# Nanobody design against a putative bacterial hydrolase of the HAD superfamily

Target sequence: MIKAVIFDMFETLVTLFEGRTYFGEHIAADVGADPTLFRREWHATEEARSTGKYTIEEGLEIVLKKMGLYSEENVRLAASKRKGSLDDTFSNIPDDTIALLEELKKRNIKIGLITNTFSDERDYIRRSLLFPYFDVALISYEQGIVKPDPEMFTRMTDALGLRADECLYVGDGGSRELYAAREAGMHPLQCTWFHDRGYEPHIPCPILDEFDHADHQSEVINFILS

Starting nanobody, numbered sequentially: EVQLLESGGGLVQPGGSLRLSCAASGRTSSIDSMGWFRQAPGKGREFVATIDWSSGSTYYGDSVKGRFTISRDNSKNTAYLQMNSLRAEDTAVYYCAATAWADGSRGYRYFRSYWGQGTQVTVSS

Predicted structure:
Amino acid sequence: MIKAVIFDMFETLVTLFEGRTYFGEHIAADVGADPTLFRREWHATEEARSTGKYTIEEGLEIVLKKMGLYSEENVRLAASKRKGSLDDTFSNIPDDTIALLEELKKRNIKIGLITNTFSDERDYIRRSLLFPYFDVALISYEQGIVKPDPEMFTRMTDALGLRADECLYVGDGGSRELYAAREAGMHPLQCTWFHDRGYEPHIPCPILDEFDHADHQSEVINFILS
Amino acid sequence: EVQLLESGGGLVQPGGSLRLSCAASGRTSSIDSMGWFRQAPGKGREFVATIDWSSGSTYYGDSVKGRFTISRDNSKNTAYLQMNSLRAEDTAVYYCAATAWADGSRGYRYFRSYWGQGTQVTVSS
């Protein structure tokens, strides 16, 4: 019997493709960097940025200094544009997301969050209207670990006081999260309701035939009842 | 761990004012933020306002900016929502919510949320 639903945040509850987008290629364009080289250097700091070792600004400073493009103005510009994109995402939370969370609350189903995030995303999540819905929230920037580390999933079941087989995990499939949830003993469900939003090089996780799928937020309830 | 008790709801005329209170009890030293949500019949919950407990920074939903003010009294572990210039569309059950730190059994920390039972606000024309 499912007693909790555990969500990913991005491309699951909200989408980064709502409104302005601001990714590595946009940073590279704004600071005059070679986009291929910037992408490699930016990716090399991703683990540190995701686990709380570097803020976004610290990661930008490190990468831009290495590339000979550092200025305080360049860091402020990129950080500010990232925040503009996050403003759009969190000001436009889908009504269907809220309806799903409200339906789970009505059914006395616990709600968890497991999300890999950077410093600015952590701040937006904590201030968002979504945050009070989570009975447990595990944010990688605060936890010092990221999906698919099994410890992240163990922390969730421990905090909820539930067995893994009482948990439905819902995510778009990034970071091998569906495999990690299954390995932890949870029931994985791949959501596809934002799959049409991405663009190159930010294409969505492929539809994974070995997992159940939901094409709309309202379908999640069907997997609690079964 | 944390219990929330709302008060101050009631019936009010359009253009009138009400002040809601949310008193926290229990493990109140762990409170990170408090806020208000509202739910009209047949609708999902709508964000109204939140206040960061340590800094006092406030955030408001678009539909209430300029009309509602959230505040806190840390000595009483109480958040207040001053609602001015009330309109019929403000009619809802208003829920207090808090987020608080909790310690995991394995030495990690995580956030939890707590909700009050709600208080009815009715703005009748």
């Amino acid at each position: 019997m499912i007693k909790a639903v555990i969500f990913d945040m991005f491309e699951t509850l909200v989408t980064l493709f709502e409104g302005r987008t601001y990714f590595g290629e946009h940073i590279a364009a704004d600071v005059g960097a070679d986009p291929t080289l910037f992408r490699r250097e930016w990716h090399a700091t991703e683990e540190a940025r995701s686990t709380g070792k570097y803020t976004i600004e610290e990661g930008l400073e490190i990468v831009l200094k290495k590339m000979g493009l550092y200025s305080e103005e360049n860091v402020r510009l990129a950080a500010s544009k990232r925040k503009g994109s996050l403003d759009d995402t969190f000001s436009n939370i889908p009504d269907d997301t809220i309806a799903l969370l409200e339906e789970l609350k009505k059914r006395n189903i616990k709600i968890g969050l497991i999300t890999n995030t950077f410093s600015d995303e952590r701040d937006y999540i904590r201030r968002s209207l979504l945050f009070p819905y989570f009975d447990v929230a595990l944010i990688s920037y605060e936890q010092g670990i990221v999906k698919p580390d099994p410890e992240m999933f163990t922390r969730m079941t421990d905090a909820l006081g539930l067995r893994a087989d009482e948990c439905l995990y819902v995510g778009d499939g990034g970071s091998r999260e569906l495999y990690a949830a299954r390995e932890a003993g949870m029931h994985p469900l791949q959501c596809t309701w934002f799959h049409d939003r991405g663009y190159e090089p930010h294409i969505p996780c492929p539809i994974l035939d070995e997992f159940d799928h939901a094409d709309h937020q309202s379908e999640v309830i069907n997997f609690i009842l079964s | 761990e944390v219990q929330l008790l709302e008060s101050g709801g009631g019936l009010v005329q359009p253009g009138g004012s009400l002040r809601l209170s949310c008193a926290a009890s229990g493990r109140t030293s762990s409170i990170d933020s408090m806020g208000w949500f509202r739910q009209a019949p047949g609708k999902g919950r709508e964000f109204v306002a939140t206040i960061d407990w340590s800094s006092g920074s406030t955030y408001y939903g678009d539909s209430v900016k300029g009309r509602f003010t959230i505040s806190r009294d840390n000595s009483k572990n109480t958040a207040y929502l001053q609602m001015n210039s009330l309109r019929a569309e403000d009619t809802a059950v208003y829920y207090c919510a808090a987020t608080a730190w909790a310690d995991g059994s394995r030495g990690y920390r995580y956030f939890r949320s707590y909700w009050g039972q709600g208080t009815q606000v009715t703005v009748s024309s």

All structures and binding effects described here are predicted by computation rather than measured.

## Y108H

If we introduce Y108H, the prediction is looser binding than the baseline, the best design so far. Tyr108, in the binder's CDR3, rests against the target's Arg155 and hydrogen-bonds to the backbone of Arg155 and Ala159. Histidine's smaller, more polar ring may cover this helix less well, though the mutant has no reliable pose to confirm it.

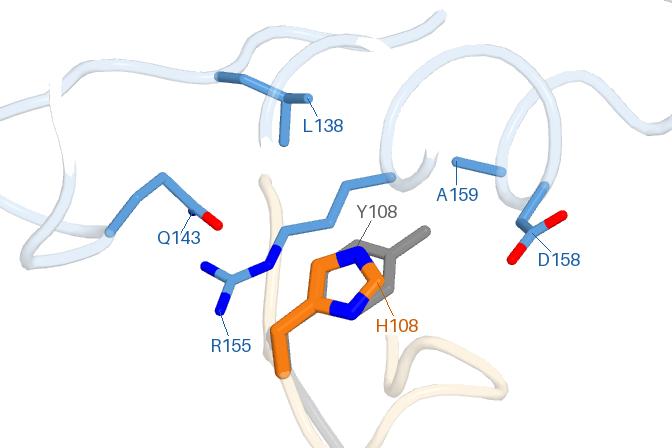
Y108H near the target's Arg155 and Ala159, with the old side chain gray, the new one orange and target residues blue. Each close-up shows one of several predicted models, with close polar atoms joined by dashes; only those that persist from model to model count as bonds in the text.

## Y108R

The predicted effect of Y108R on binding is a large reduction. The mutant cannot be placed confidently on the target. Arginine replaces the ring that lies on the target's Arg155 with a flexible, positive side chain, so lost packing and charge repulsion are both plausible causes.

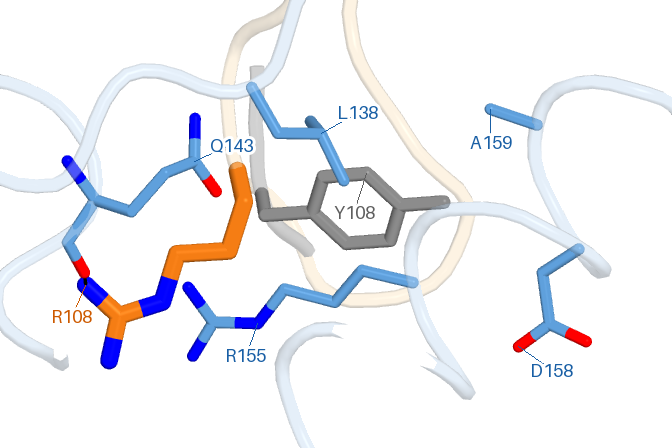
Y108R with the target's Leu138, Arg155, Asp158 and Ala159.

## Y108F

Should the binder carry Y108F, its predicted affinity holds about steady. Phenylalanine gives up the backbone hydrogen bonds but packs against the target's Leu138, Arg155, Asp158 and Ala159. Elsewhere, binder Arg45 stops packing against target Glu102. The ring appears to matter more than the hydroxyl. With no clear gain, the baseline keeps Tyr108.

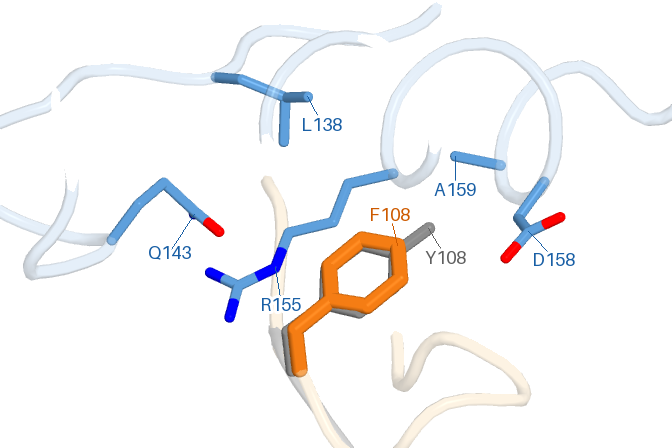
Y108F among the target's Leu138, Arg155, Asp158 and Ala159.

## Y110K

Y110K seems to diminish predicted affinity sharply. Tyr110, also in CDR3, covers the target's Val136 and Ala159, where a strand meets a helix. The mutant yields no dependable pose, but a charged lysine is presumably a poor partner for this nonpolar patch.

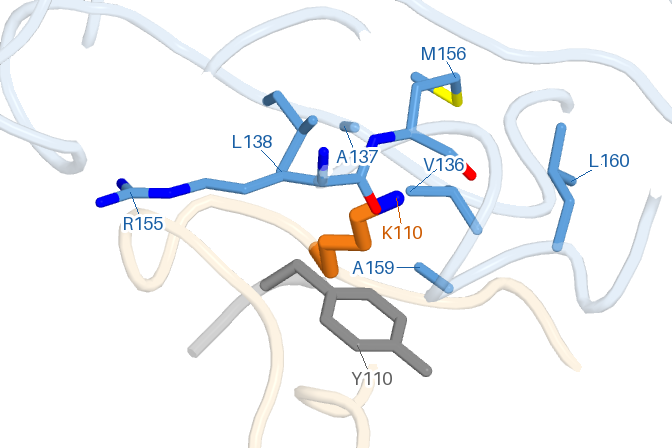
Y110K laid onto the earlier design's pose, near the target's Val136, Leu138 and Ala159.

## R112Y

R112Y probably impairs binding severely, according to the prediction. Arg112 in CDR3 only grazes the target's Phe134 and Asp135, yet with tyrosine there the binder has no well-defined placement. Such light contact does not explain the loss. Arginine may support the loop's shape or offer a useful charge near Asp135.

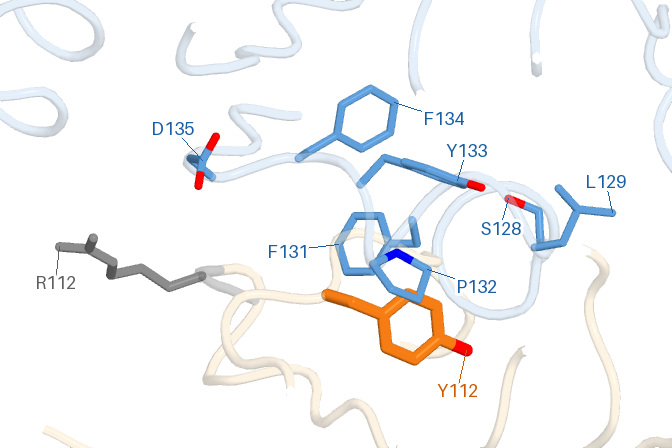
R112Y laid onto the earlier design's pose, near the target's Phe134 and Asp135.

## Y108T

If the binder is given Y108T, it is expected to bind much worse. No trustworthy pose emerges. Short, branched threonine probably cannot span the surface that tyrosine covers at the target's Arg155 and Ala159.

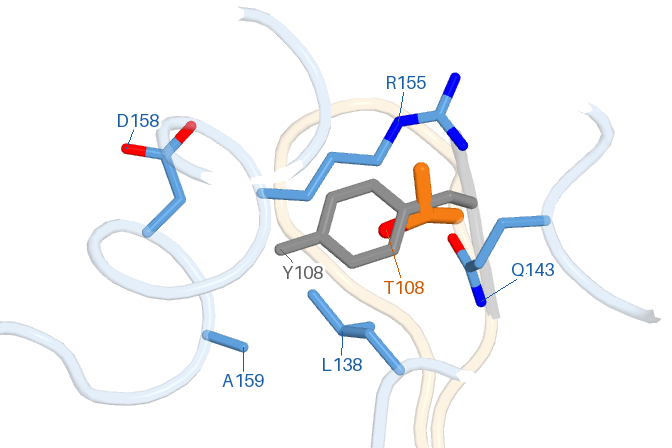
Y108T with the target's Leu138, Arg155 and Ala159.

## Y110M

With Y110M, we see far looser binding in the prediction. The pose is again uncertain. Methionine is nonpolar, yet it does not replace tyrosine over the target's Val136 and Ala159. Taken with lysine, this suggests that the site needs a broad, rigid ring and that hydrophobicity alone is insufficient.

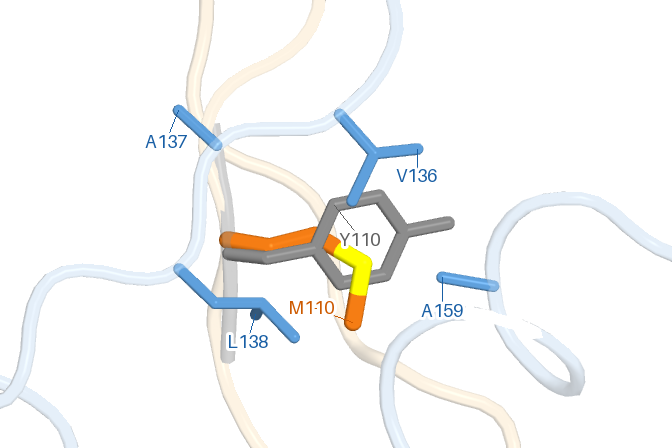
Y110M beside the target's Val136, Ala137, Leu138 and Ala159.

## F111Y

The computed effect of F111Y on binding is an improvement. Phe111 in CDR3 packs against the target's Arg126, Phe131 and Glu142, while its backbone hydrogen-bonds to the strand at Ala137. Tyrosine keeps all of this, extends the packing to Ala137 and Ile139, and adds hydrogen bonds to Arg126 and Glu142. Binder Asp52 also gains a salt bridge to Arg126.

The hydroxyl likely helps because it gives the charged rim of this partly nonpolar site a polar partner. This mutant becomes the baseline.

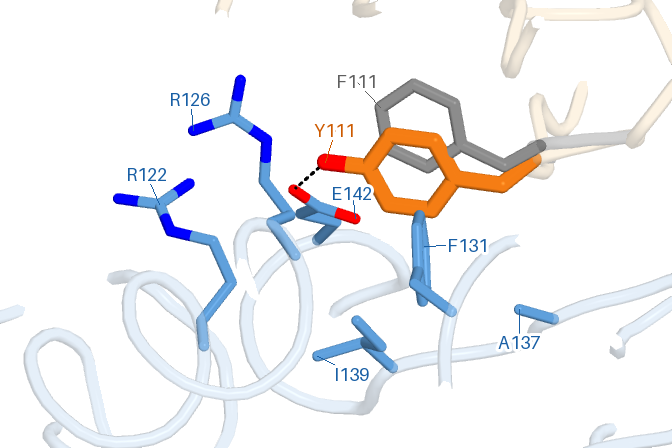
F111Y among the target's Arg122, Arg126, Phe131, Ala137, Ile139 and Glu142.

## Y111W

Should the binder carry Y111W, its predicted affinity falls. Tryptophan retains most of the packing and the hydrogen bonds to the target's Ala137 and Glu142, but loses the bond to Arg126 and the contact with Ile139. The binder's Asp52 loses its salt bridge to Arg126, and at the target's Asp158 a salt bridge from binder Arg106 appears as a hydrogen bond from Tyr108 disappears. Extra bulk evidently cannot replace a well-placed hydroxyl, so Tyr111 stays.

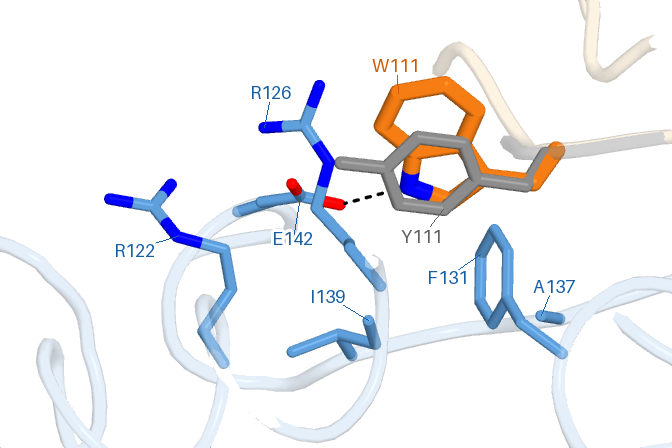
Y111W with the target's Arg126, Phe131, Ile139 and Glu142.

## Y59E

Y59E seems to leave predicted affinity intact. Tyr59, in the binder's CDR2, lies against the target's Arg127 and hydrogen-bonds to it. Glutamate has the complementary charge, but makes only glancing contact and forms no salt bridge. The tyrosine contacts appear dispensable, although the change earns no place in the baseline.

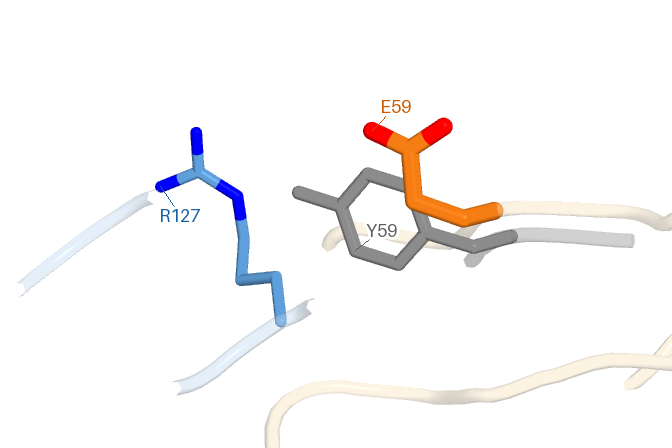
Y59E beside the target's Arg127.

## Y59R

Y59R probably improves binding, the calculation suggests. Arginine trades tyrosine's contacts with the target's Arg127 for a hydrogen bond to that residue's backbone, and binder Asp52 gains a salt bridge to Arg127. Charge alone would argue against this change, but a long hydrogen-bond donor may reach a backbone carbonyl that glutamate cannot use. Arg59 joins Tyr111 in the baseline.

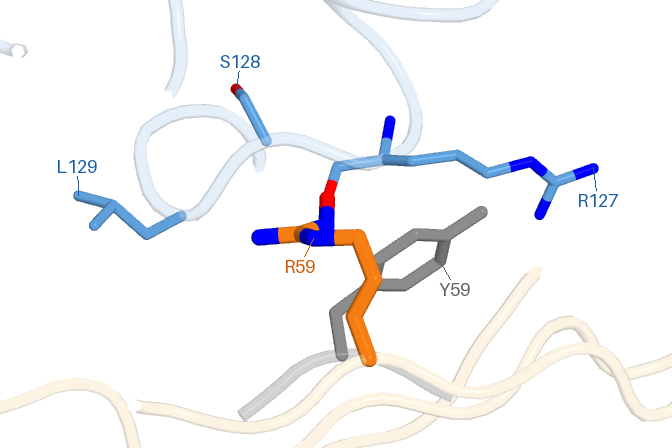
Y59R with the target's Arg127, Ser128 and Leu129.

## A97P

If the binder is given A97P, it is expected to bind better. At the base of CDR3, both alanine and proline pack against the target's Pro132, and the salt bridge from binder Asp52 to target Arg127 disappears. These contacts do not explain the gain. Proline may stiffen the start of the loop or fit Pro132 more snugly. Pro97 is carried forward.

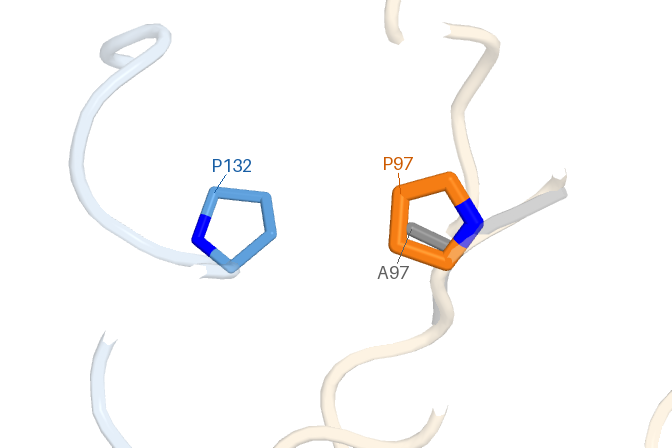
A97P next to the target's Pro132.

## Y108T, revisited

If we introduce Y108T into the updated baseline, predicted binding loosens. Tyr108 now packs against the target's Leu138 and Arg155 and hydrogen-bonds to the backbone of Arg155 and Ala159. Threonine keeps only the Arg155 packing, which supports the idea that it is too short. A close approach between the like charges of binder Arg106 and target Arg155 also goes away, apparently without making up the loss.

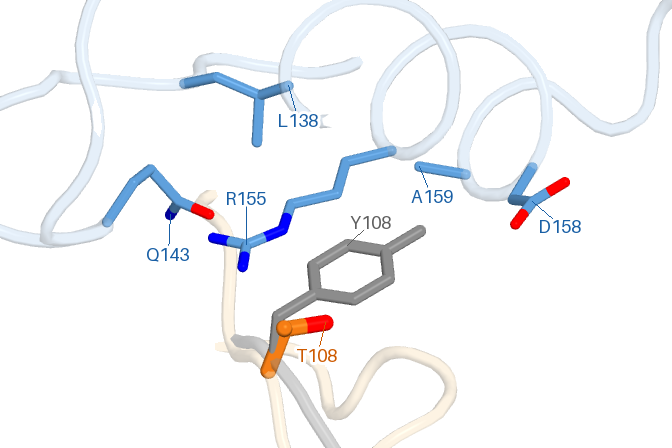
Y108T near the target's Leu138, Arg155 and Ala159.

## R106N

The predicted effect of R106N on binding is roughly neutral. Arg106 in CDR3 forms a salt bridge with the target's Glu151 but also sits close to the positive Arg155. Asparagine makes no persistent target contact. The attraction and repulsion may roughly cancel, so removing both matters little. The baseline retains Arg106.

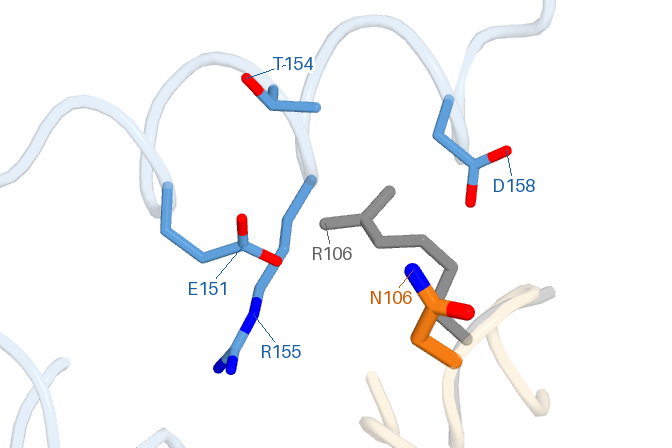
R106N with the target's Glu151, Thr154, Arg155 and Asp158.

## S113V

Should the binder carry S113V, its computed affinity falls steeply. Ser113 in CDR3 hydrogen-bonds to the backbone of the target's Phe131 and Phe134 and touches Pro132. Valine keeps only the Pro132 packing, and the binder's framework Trp115 loses its hydrogen bond to the Pro132 backbone.

Binder Arg45 gains a hydrogen bond to target Glu102, and binder Arg106 shifts from target Arg155 toward Thr154, but neither compensates. The site likely needs a small hydroxyl to satisfy the target's backbone, whereas valine brings bulk with no bonding group.

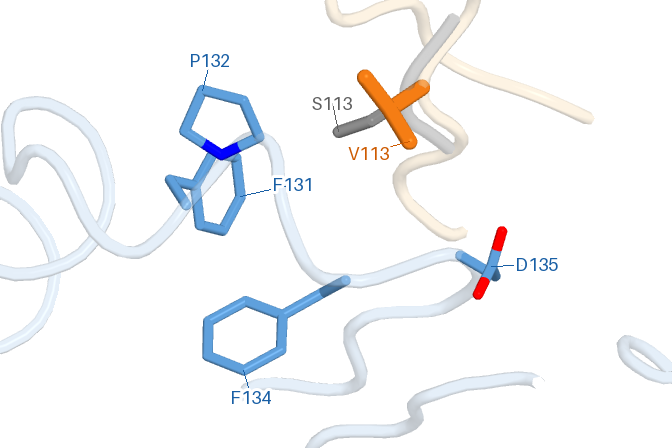
S113V beside the target's Phe131, Pro132, Phe134 and Asp135.

## Y108K

Y108K seems to diminish predicted affinity greatly. Lysine lies against the target's Gln143 and Arg155, giving up tyrosine's Leu138 packing and backbone hydrogen bonds, while binder Arg106 picks up contact with target Thr154. Phenylalanine also lacks those bonds and is tolerated, so the missing ring and a positive charge beside Arg155 are the likelier causes.

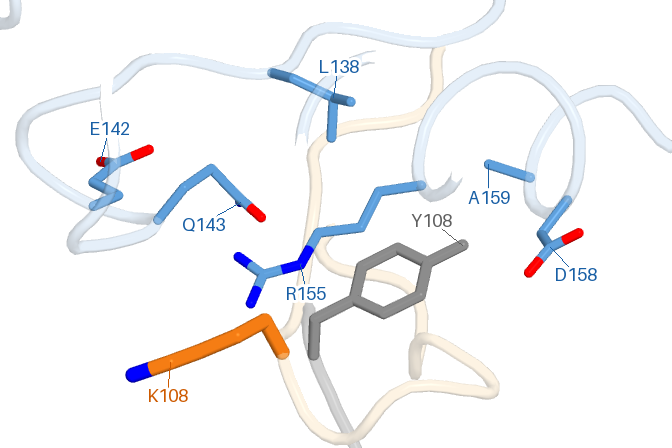
Y108K among the target's Leu138, Gln143, Arg155 and Ala159.

## R109T

R109T probably impairs binding, by the prediction. This CDR3 position hydrogen-bonds to the target's Gln143 through its backbone, and threonine preserves that bond. The contacts therefore leave the loss unexplained, although a branched side chain could alter the loop's preferred shape. Arg109 stays.

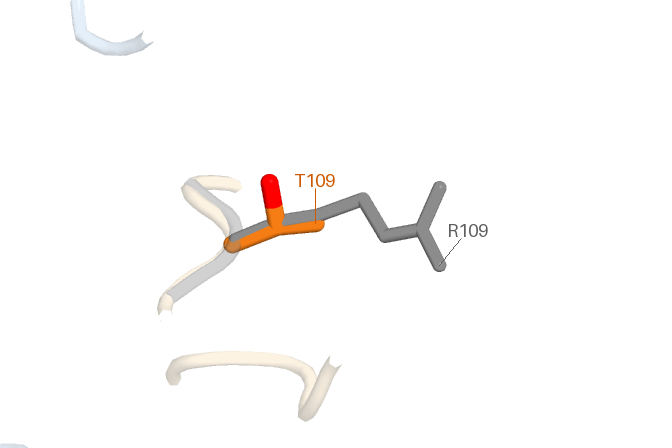
R109T, with no target residue close enough to be drawn.

## The final design and what the target favors

The best design carries F111Y, Y59R and A97P. It has a confidently modelled interface and is predicted to bind far better than the starting nanobody.

Final sequence: EVQLLESGGGLVQPGGSLRLSCAASGRTSSIDSMGWFRQAPGKGREFVATIDWSSGSTRYGDSVKGRFTISRDNSKNTAYLQMNSLRAEDTAVYYCPATAWADGSRGYRYYRSYWGQGTQVTVSS

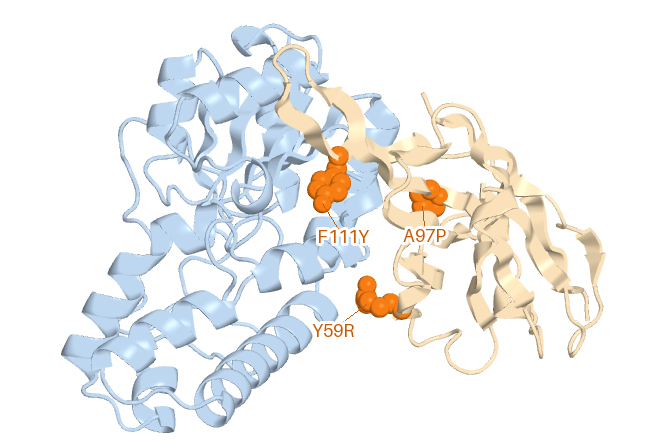
The final complex, with the target pale blue, the binder pale orange and the side chains that differ from the start as orange spheres.

The predictions favor an interface carried by aromatic rings in CDR3. Binder position 108 wants tyrosine or phenylalanine against the target's Leu138 and Arg155, and position 110 wants tyrosine over Val136, Leu138 and Ala159. Tyrosine is the best residue tried at 111, where it packs against the target's Phe131 and Ile139 and, in the final model, hydrogen-bonds to Arg122, Arg126 and Glu142.

Around the target's Pro132, the predictions favor a small hydrogen-bonding serine at binder position 113 and proline at 97. The binder's framework Phe37, Phe47 and Trp115 cover the Leu129 and Pro132 patch, and its Asp32 and Asp52 pair with target Arg126, though none of these is tested by a change. Position 59 does best with arginine, which reaches the backbone of target Arg127, while 106 tolerates losing its salt bridge.

The changes to avoid, on these predictions, are histidine, threonine or a positive charge at 108, flexible replacements for the ring at 110, tryptophan at 111 and valine at 113. Arg109 and Arg112 are also worth keeping, since the replacements tried weaken predicted binding even though these side chains make little direct contact with the target.